The starting design is a nanobody (VHH) modelled against a DUF2513 domain-containing protein. It sits across the target's helices and neighbouring loops, using all three CDRs and some framework.

Target sequence: MVFQPNEDYNKMVMLYIRDNLTYRSSGKPIIIKPRHIWSCNKNCDYLLICLTVEYLCIKGLLIRQRNDVSPKATNIIGISEIGFEYIDLIENSSIWDKVKTGFSVDKFLSFINTGLSIAEIITKLSL

Starting nanobody: QVQLQESGGGLVQAGGSLRLSCAKSGRTFSGYPMGWFRQAPGKEREFVAAINYRGTITNYADSVKGRFTILRDKGMNTAYLQMNSLEPEDTAVYYCAAGGGSSGGDGYFGFWGQGTQVTVSS

Backbone model:
Amino acid sequence: MVFQPNEDYNKMVMLYIRDNLTYRSSGKPIIIKPRHIWSCNKNCDYLLICLTVEYLCIKGLLIRQRNDVSPKATNIIGISEIGFEYIDLIENSSIWDKVKTGFSVDKFLSFINTGLSIAEIITKLSL
Amino acid sequence: QVQLQESGGGLVQAGGSLRLSCAKSGRTFSGYPMGWFRQAPGKEREFVAAINYRGTITNYADSVKGRFTILRDKGMNTAYLQMNSLEPEDTAVYYCAAGGGSSGGDGYFGFWGQGTQVTVSS
């Protein structure tokens, strides 16, 4: 199977991590793995979850554990600032109703990388 | 960028209570897990408490379990630390922290406040 980014998987992965990210009593982050995401989304393809997590890490929306060299079992320890902006966009119901057709992480990043605000991104995506 | 501001520190007698607040502001107000750390003179900064984005998962250091409660408001931009049954050993600078830091750090809490002093006297 050739991996193609899937926006439903991108959204599901980001929202799961946002909802479950926290810290142990030691002060270290809870490590979230693709297996944890799949255990709560058993109707989803595990390999696609793994590839989606890796994709989101490469695109800079997720923060992986430093020196993690396990490309198919990425250890997730956080969400970047841009990752939280993505989540804000996809969860704003007034915005989402306007932009869901044609939306992608790559298109979102292209607008953010040019310095556009969330409002400007909505405008661009709504046309 | 995210900015954090603590308030509510001060002097309190042993056995007393104090409530710290941490207001989050900046580019985005939603989505971060939040936590509290403390640092006593001559000691390393230690974890106190953390709460996830939705406020449904909390964790505490063993030294404060049962005495401290972390809360956040439904606006998701303010976290609180309710500190009860305070002991002199709780004396420290208390720091608010939020997740979502840069990939260049350790990737844990990436945003930190300036700290607020809590002093527990006998």

All structures and binding effects described here are computed, not measured. Numbering is sequential along each chain rather than by an antibody scheme, and residues belong to the binder unless marked as the target's.

In CDR1, Arg27 forms a salt bridge with target Glu85, Ser30 hydrogen-bonds to target Asp88, and Tyr32 rests on target Phe84. In CDR2, Tyr53 lies against target Arg18, while Asn52 and Arg54 engage target Asp19. Pro33, Ala50, Asn59 and CDR3's Phe109 gather around target Tyr23. Framework Phe47 covers the target loop from Arg24 to Gly27, and Tyr108 meets target Pro29.

The first candidate carries Arg54Phe, Gly101Leu and Tyr108Trp. Between it and the parent sequence, meaning the best design so far, the better predicted binder is the parent. The swaps remove Arg54's salt bridge to target Asp19, add bulk near target Ile63 and Ile79, and enlarge the ring on target Pro29. The candidate has no reliable modelled placement, so its new contacts are unknown.

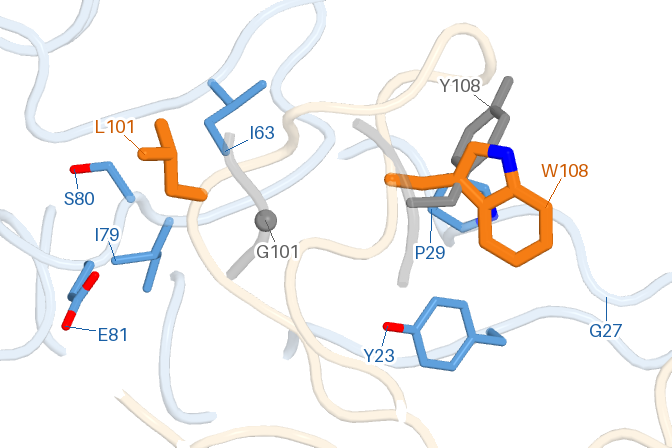
Tyr108Trp and Gly101Leu near target Pro29, Ile63 and Ile79, with old side chains gray, new ones orange and target residues blue. In every panel, a dashed line is a polar contact in that particular model; some don't hold up in repeat predictions, and the text doesn't count them.

Asn52Leu and Gly99Met in the binder: likely a poorer binder than the parent sequence, by prediction. A leucine side chain cannot make Asn52's hydrogen bond to the backbone of target Asp19, and methionine may crowd the spot where Gly99 grazes target Tyr23 and Phe84. With no dependable pose, both explanations are inferences.

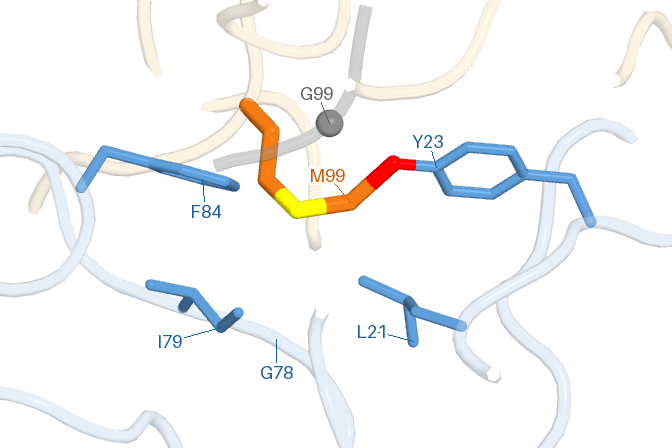
Gly99Met beside target Tyr23, Ile79 and Phe84.

Honestly, the Ser30Leu, Gly31Trp and Gly101Met mutant looks like a step backward in the prediction. It gives up the hydroxyl that bonds to target Asp88 and puts large side chains on two glycines, with position 31 lying close to target Arg18 and Phe84. There may be too little room, though the complex is too uncertain to show it.

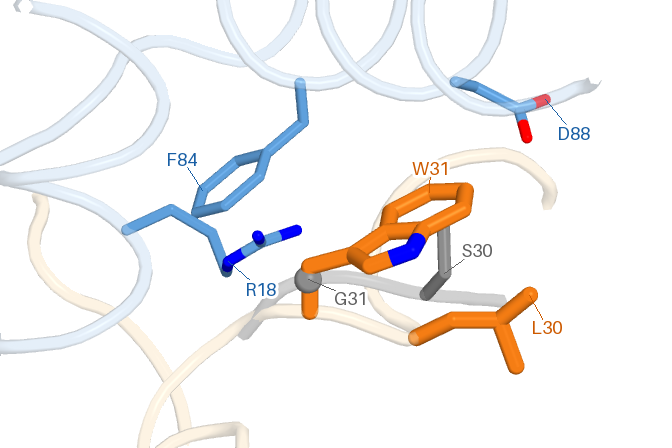
Gly31Trp and Ser30Leu with target Arg18, Phe84 and Asp88.

Of the two, the parent sequence and the Gly31Arg and Gly101His variant, the better predicted binder is the parent. Again no clear pose emerges. Polar replacements at these glycines have now fared like hydrophobic ones, which suggests a need for small size or backbone freedom, although neither position is tested alone.

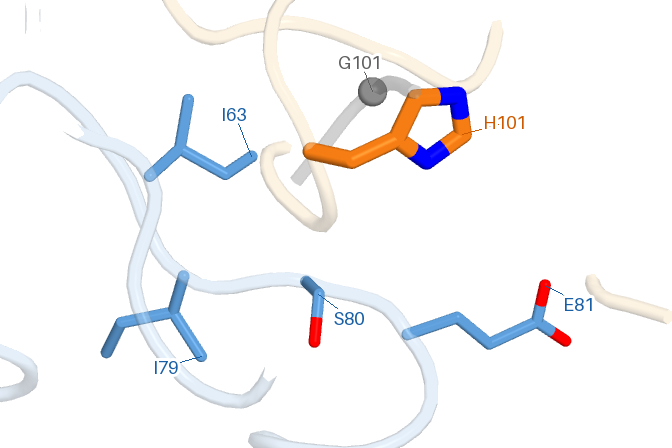
Gly101His among target Ile63, Ile79, Ser80 and Glu81.

Phe29Leu, Ser103Arg and Gly107Pro together: likely a better binder than the parent sequence, as modelled. Phe29 had no stable contact, whereas Leu29 hydrogen-bonds through its backbone to target Asp88. Pro107 settles against target Ile77, which glycine only brushed, and its nonpolar ring may also stiffen CDR3. Arg103 loses serine's light touch on target Ile63. Elsewhere, Tyr108 gains packing with target Leu21 and Thr22, and Phe47 with target Tyr23. No swap can take sole credit, and all three carry forward.

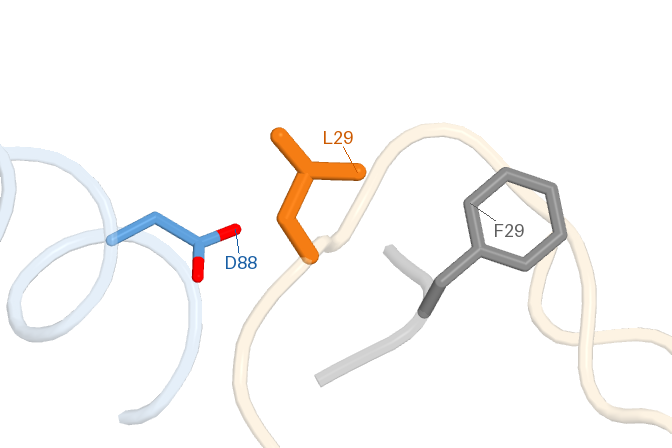
Phe29Leu next to target Asp88.

The Arg27Trp, Ser30Tyr and Gly100Met candidate looks like a predicted step backward. Trp27 reaches target Ile118 and Ala119, and Met100 leans on target Phe84, but the salt bridge to target Glu85 and Ser30's hydrogen bonds to target Asp88 disappear. Tyr108 also loses its packing with target Leu21 and Thr22. The added hydrophobic contact apparently does not repay these losses.

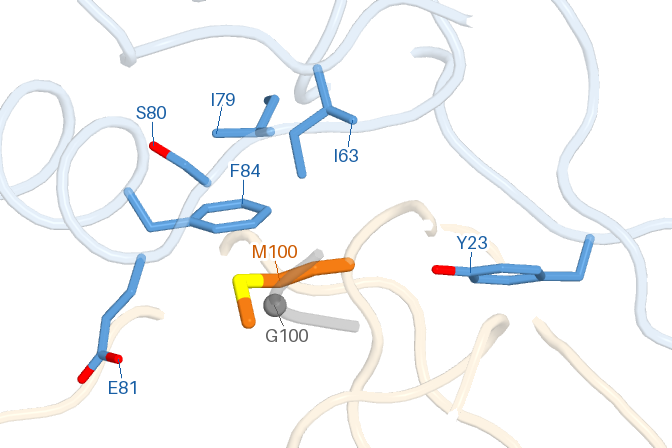
Gly100Met near target Ile79, Glu81 and Phe84.

Between the parent sequence and the Arg54Ile, Tyr108Thr and Phe109Pro variant, the parent is expected to bind better. Tyr108 lay across target Leu21, Thr22, Tyr23, Pro29 and Gly78 and hydrogen-bonded to the target backbone, while Phe109 pressed on target Tyr23. Neither smaller replacement holds a contact, and Ile54 only skims target Asp19. Losing the aromatic rings is a plausible cause.

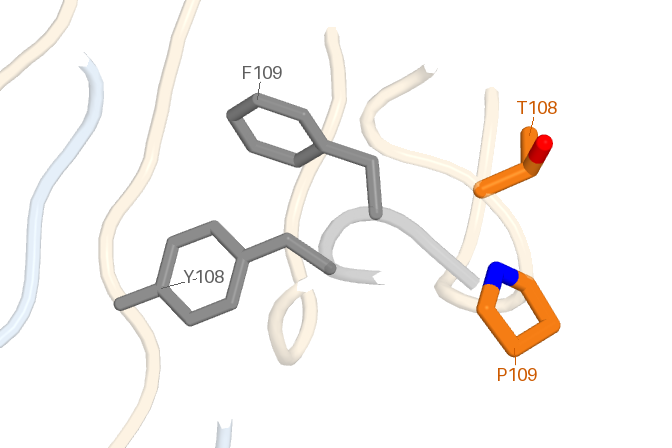
Tyr108Thr and Phe109Pro, with the old binder overlaid on the new pose.

Arg54Lys with the reversion Arg103Ser: likely a better binder than the parent sequence, by computation. Arg54 paired with target Asp19 but also sat near the positive charge of target Arg18, and Lys54 stays engaged with neither. Ser103 again brushes target Ile63, Leu29 packs against target Asp88, and Asn52 loses its hydrogen bond. Relief of charge repulsion may help, but the contacts do not clearly explain the gain. Both swaps are kept.

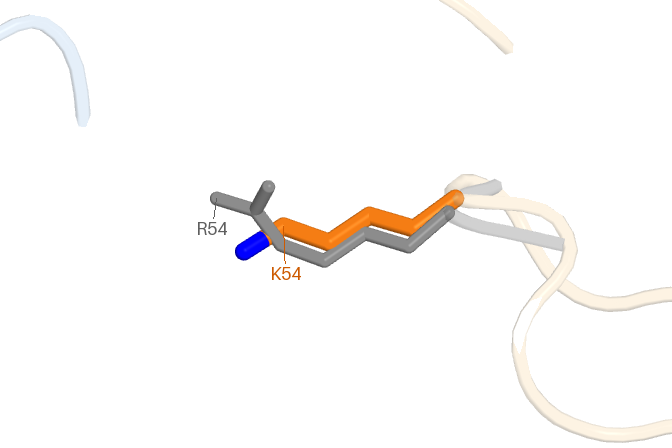
Arg54Lys, with the old binder superimposed on the new pose.

Honestly, the Thr56Asn, Asp106Gly and Pro107Tyr mutant looks like a large step backward in predicted binding. Position 56 is off the interface before and after. Asp106's hydrogen bond to target Tyr23 and Pro107's packing on target Ile77 vanish, as do hydrogen bonds from Gly101 and Tyr108 to the backbone of target Ile79 and Leu21, respectively. CDR3 seems to loosen as a whole, and a new salt bridge from Lys54 to target Asp19 does not compensate.

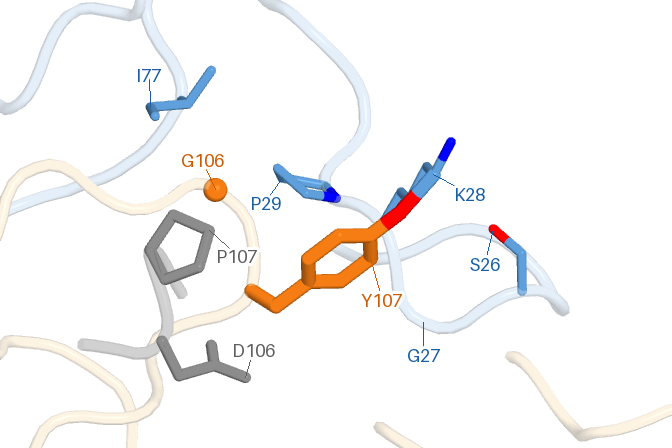
Pro107Tyr and Asp106Gly near target Lys28, Pro29 and Ile77, with the old binder overlaid on the new pose.

Of the parent sequence and the Gly99Lys, Gly100Ala and Ser102Asn variant, the better modelled binder is the parent. Lys99 gains packing on target Tyr23 and Ala100 on target Phe84, while position 102 stays at the edge of target Ile63. However, Asp106 and Tyr108 lose their hydrogen bonds to target Tyr23 and Leu21. Filling space at these glycines may displace the rest of the loop.

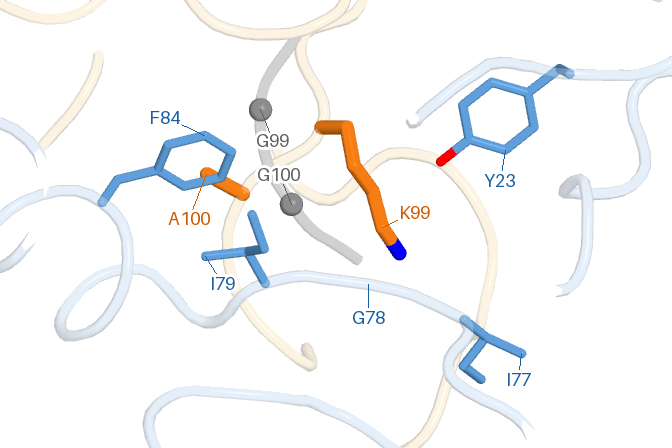
Gly99Lys and Gly100Ala by target Tyr23 and Phe84, with the old binder laid over the new pose.

Ser103Arg and Pro107Tyr in the binder: likely poorer than the parent sequence in predicted binding. Arg103 makes no lasting contact, and Tyr107 leaves target Ile77 to graze target Ser26 and Gly27. Gly101 and Asp106 lose their hydrogen bonds, consistent with proline holding CDR3 in shape.

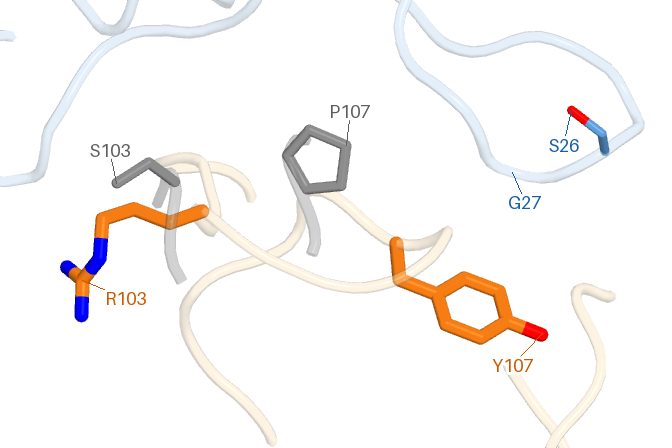
Pro107Tyr and Ser103Arg with target Ser26 and Gly27, the old binder overlaid on the new pose.

The Thr56Asn, Ser103Glu and Pro107Tyr candidate looks like a computed step backward. Glu103 only skims target Ile63 and Arg66, and neither Asn56 nor Tyr107 finds a steady partner. Hydrogen bonds from Gly101, Asp106 and Tyr108 are lost. Similar damage in every candidate with Tyr107 points toward that swap without isolating it.

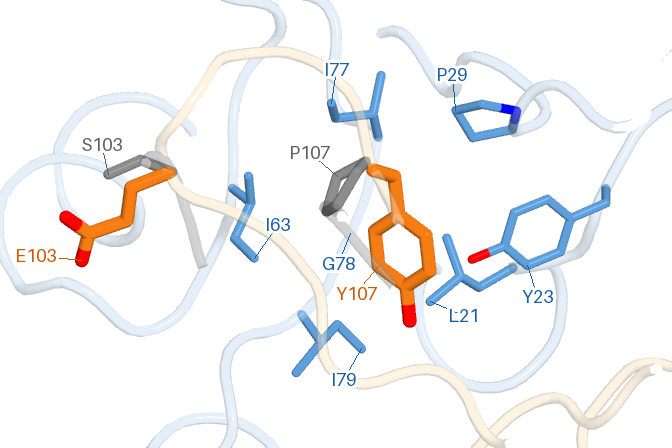
Pro107Tyr and Ser103Glu near target Tyr23, Ile63 and Ile77.

Between the parent sequence and the Pro33Leu and Pro107Trp variant, the better predicted binder is the parent, by far. The prolines rested on target Phe84 and Ile77, and without them no trustworthy pose forms. Larger hydrophobic side chains probably cannot reproduce their compact fit or backbone restraint.

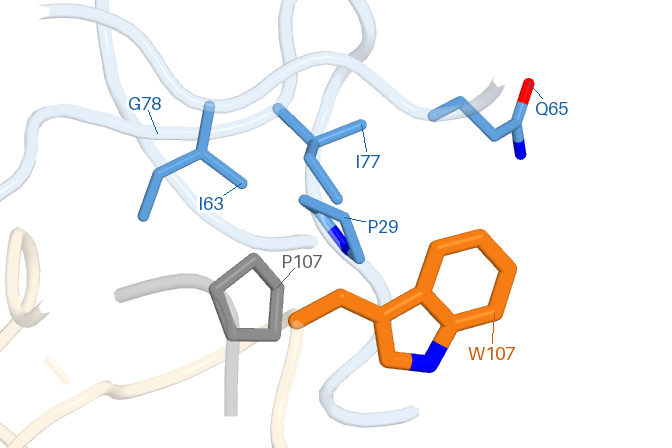
Pro107Trp among target Pro29, Ile63, Gln65 and Ile77.

Asp106Trp and Pro107Met together: likely a much poorer binder than the parent sequence, as modelled. Trp106 trades the hydrogen bond to target Tyr23 for packing on target Lys28, Met107 scarcely reaches target Ile77, and Tyr108 loses its bond to target Leu21. Hydrophobicity alone seems a poor substitute for the shape of the Asp106 and Pro107 pair.

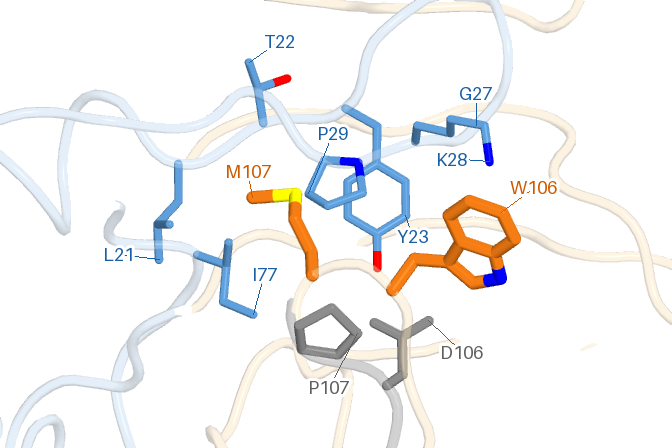
Pro107Met and Asp106Trp near target Tyr23, Lys28 and Ile77, with the old binder superimposed on the new pose.

Honestly, the Leu29Met and Phe111His mutant looks like a wash in the prediction. Met29 meets target Asp88 through a backbone hydrogen bond where leucine packed, and His111 hydrogen-bonds to target Glu81 where phenylalanine packed. Each position keeps its partner, which may explain the even trade. The parent sequence stays.

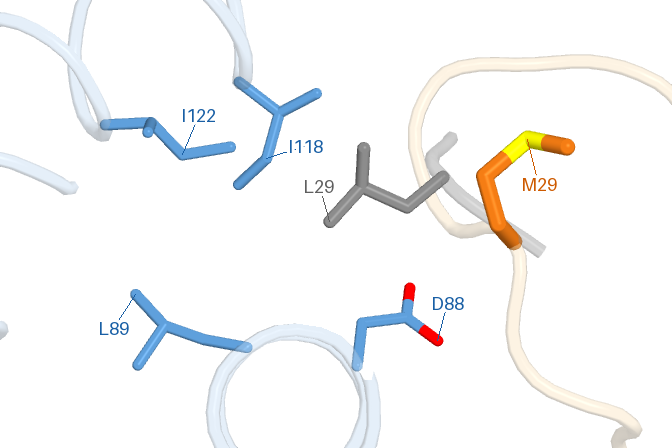
Leu29Met beside target Asp88, Leu89, Ile118 and Ile122.

Of the two, the parent sequence and the Tyr32Leu and Ser102Thr variant, the better predicted binder is the variant. Leu32 lies on target Phe84 as tyrosine did, Thr102 touches target Ile63 as lightly as serine did, and Arg27 gains packing against target Glu85. The smaller leucine may let CDR1 seat better on the helix, but such similar contacts leave the cause open. Both swaps carry forward.

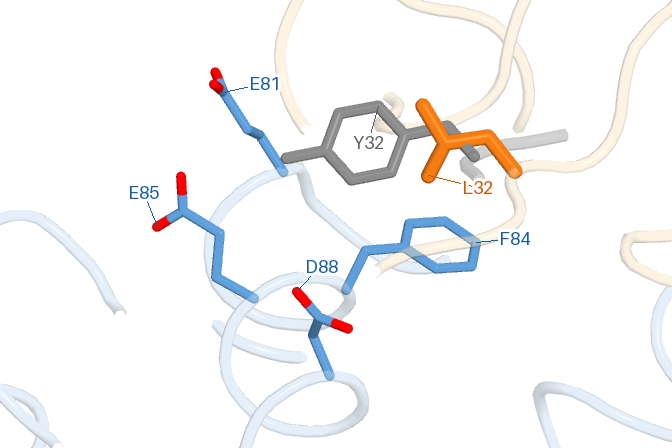
Tyr32Leu facing target Glu81, Phe84, Glu85 and Asp88.

Pro33Val and Ser103Arg in the binder: likely far poorer than the parent sequence in computed binding. The nanobody shifts on the target, with Val33 against target Leu21 and Tyr23 instead of target Phe84, and Arg103 grazing target Ile63 and Ile82. Phe37 loses target Tyr23, and Tyr53 loses target Asp19. Since Arg103 also appeared in an improved candidate, losing the proline is the likelier cause of so large a drop.

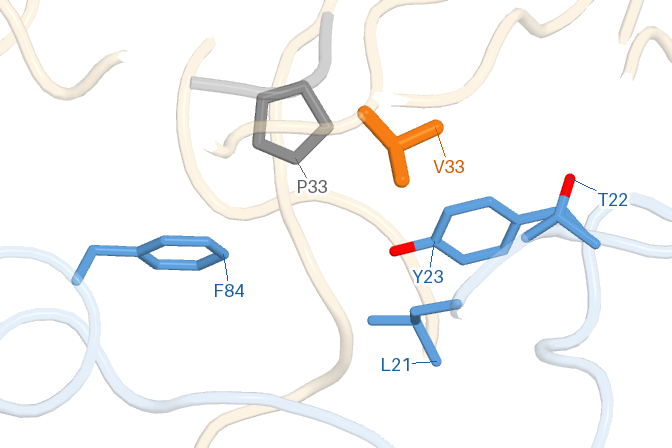
Pro33Val with target Leu21, Thr22, Tyr23 and Phe84.

The best design overall carries Phe29Leu, Tyr32Leu, Arg54Lys, Ser102Thr and Gly107Pro. It is predicted to bind far better than the start, with moderate confidence in the modelled interface.

Final sequence: QVQLQESGGGLVQAGGSLRLSCAKSGRTLSGLPMGWFRQAPGKEREFVAAINYKGTITNYADSVKGRFTILRDKGMNTAYLQMNSLEPEDTAVYYCAAGGGTSGGDPYFGFWGQGTQVTVSS

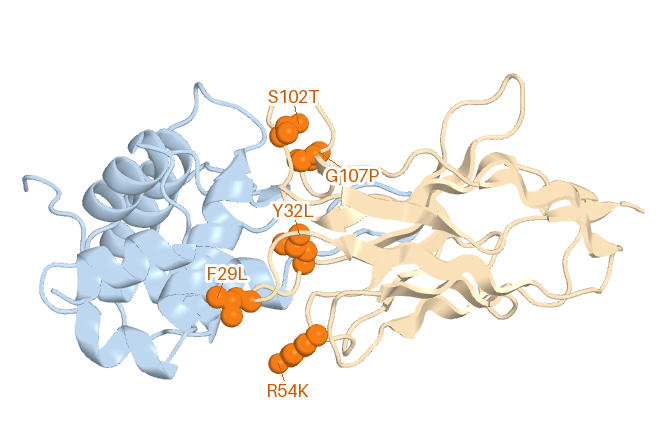
The final complex, with the target pale blue, the binder pale orange and side chains that differ from the start as orange spheres.

Against this target, the predictions favor an aromatic surround for target Tyr23, built from Phe37, Phe47, Tyr108 and Phe109 and supported by Ala50, Asn59 and a hydrogen bond from Asp106. Along the acidic target helix, they favor a positive Arg27 at target Glu85, Leu29 and a small Ser30 at target Asp88, and compact nonpolar Leu32 and Pro33 on target Phe84. Either phenylalanine or histidine at 111 appears to suit target Glu81, while Tyr53 offers both packing and hydrogen bonding to target Arg18 and Asp19. Against the target's strands, the preferred CDR3 places Pro107 on target Ile77 and bonds Gly101 backbone to backbone with target Ile79.

The predictions disfavor adding side chains at Gly31 or Gly99 through Gly101, replacing Pro33, Asp106 or Pro107, shrinking the aromatics at 108 and 109, and trading polar anchors for hydrophobic bulk. Because every candidate combines swaps, these preferences are inferred from patterns. Taken together, they favor modest changes that preserve loop shape and the CDR3 hydrogen bonds.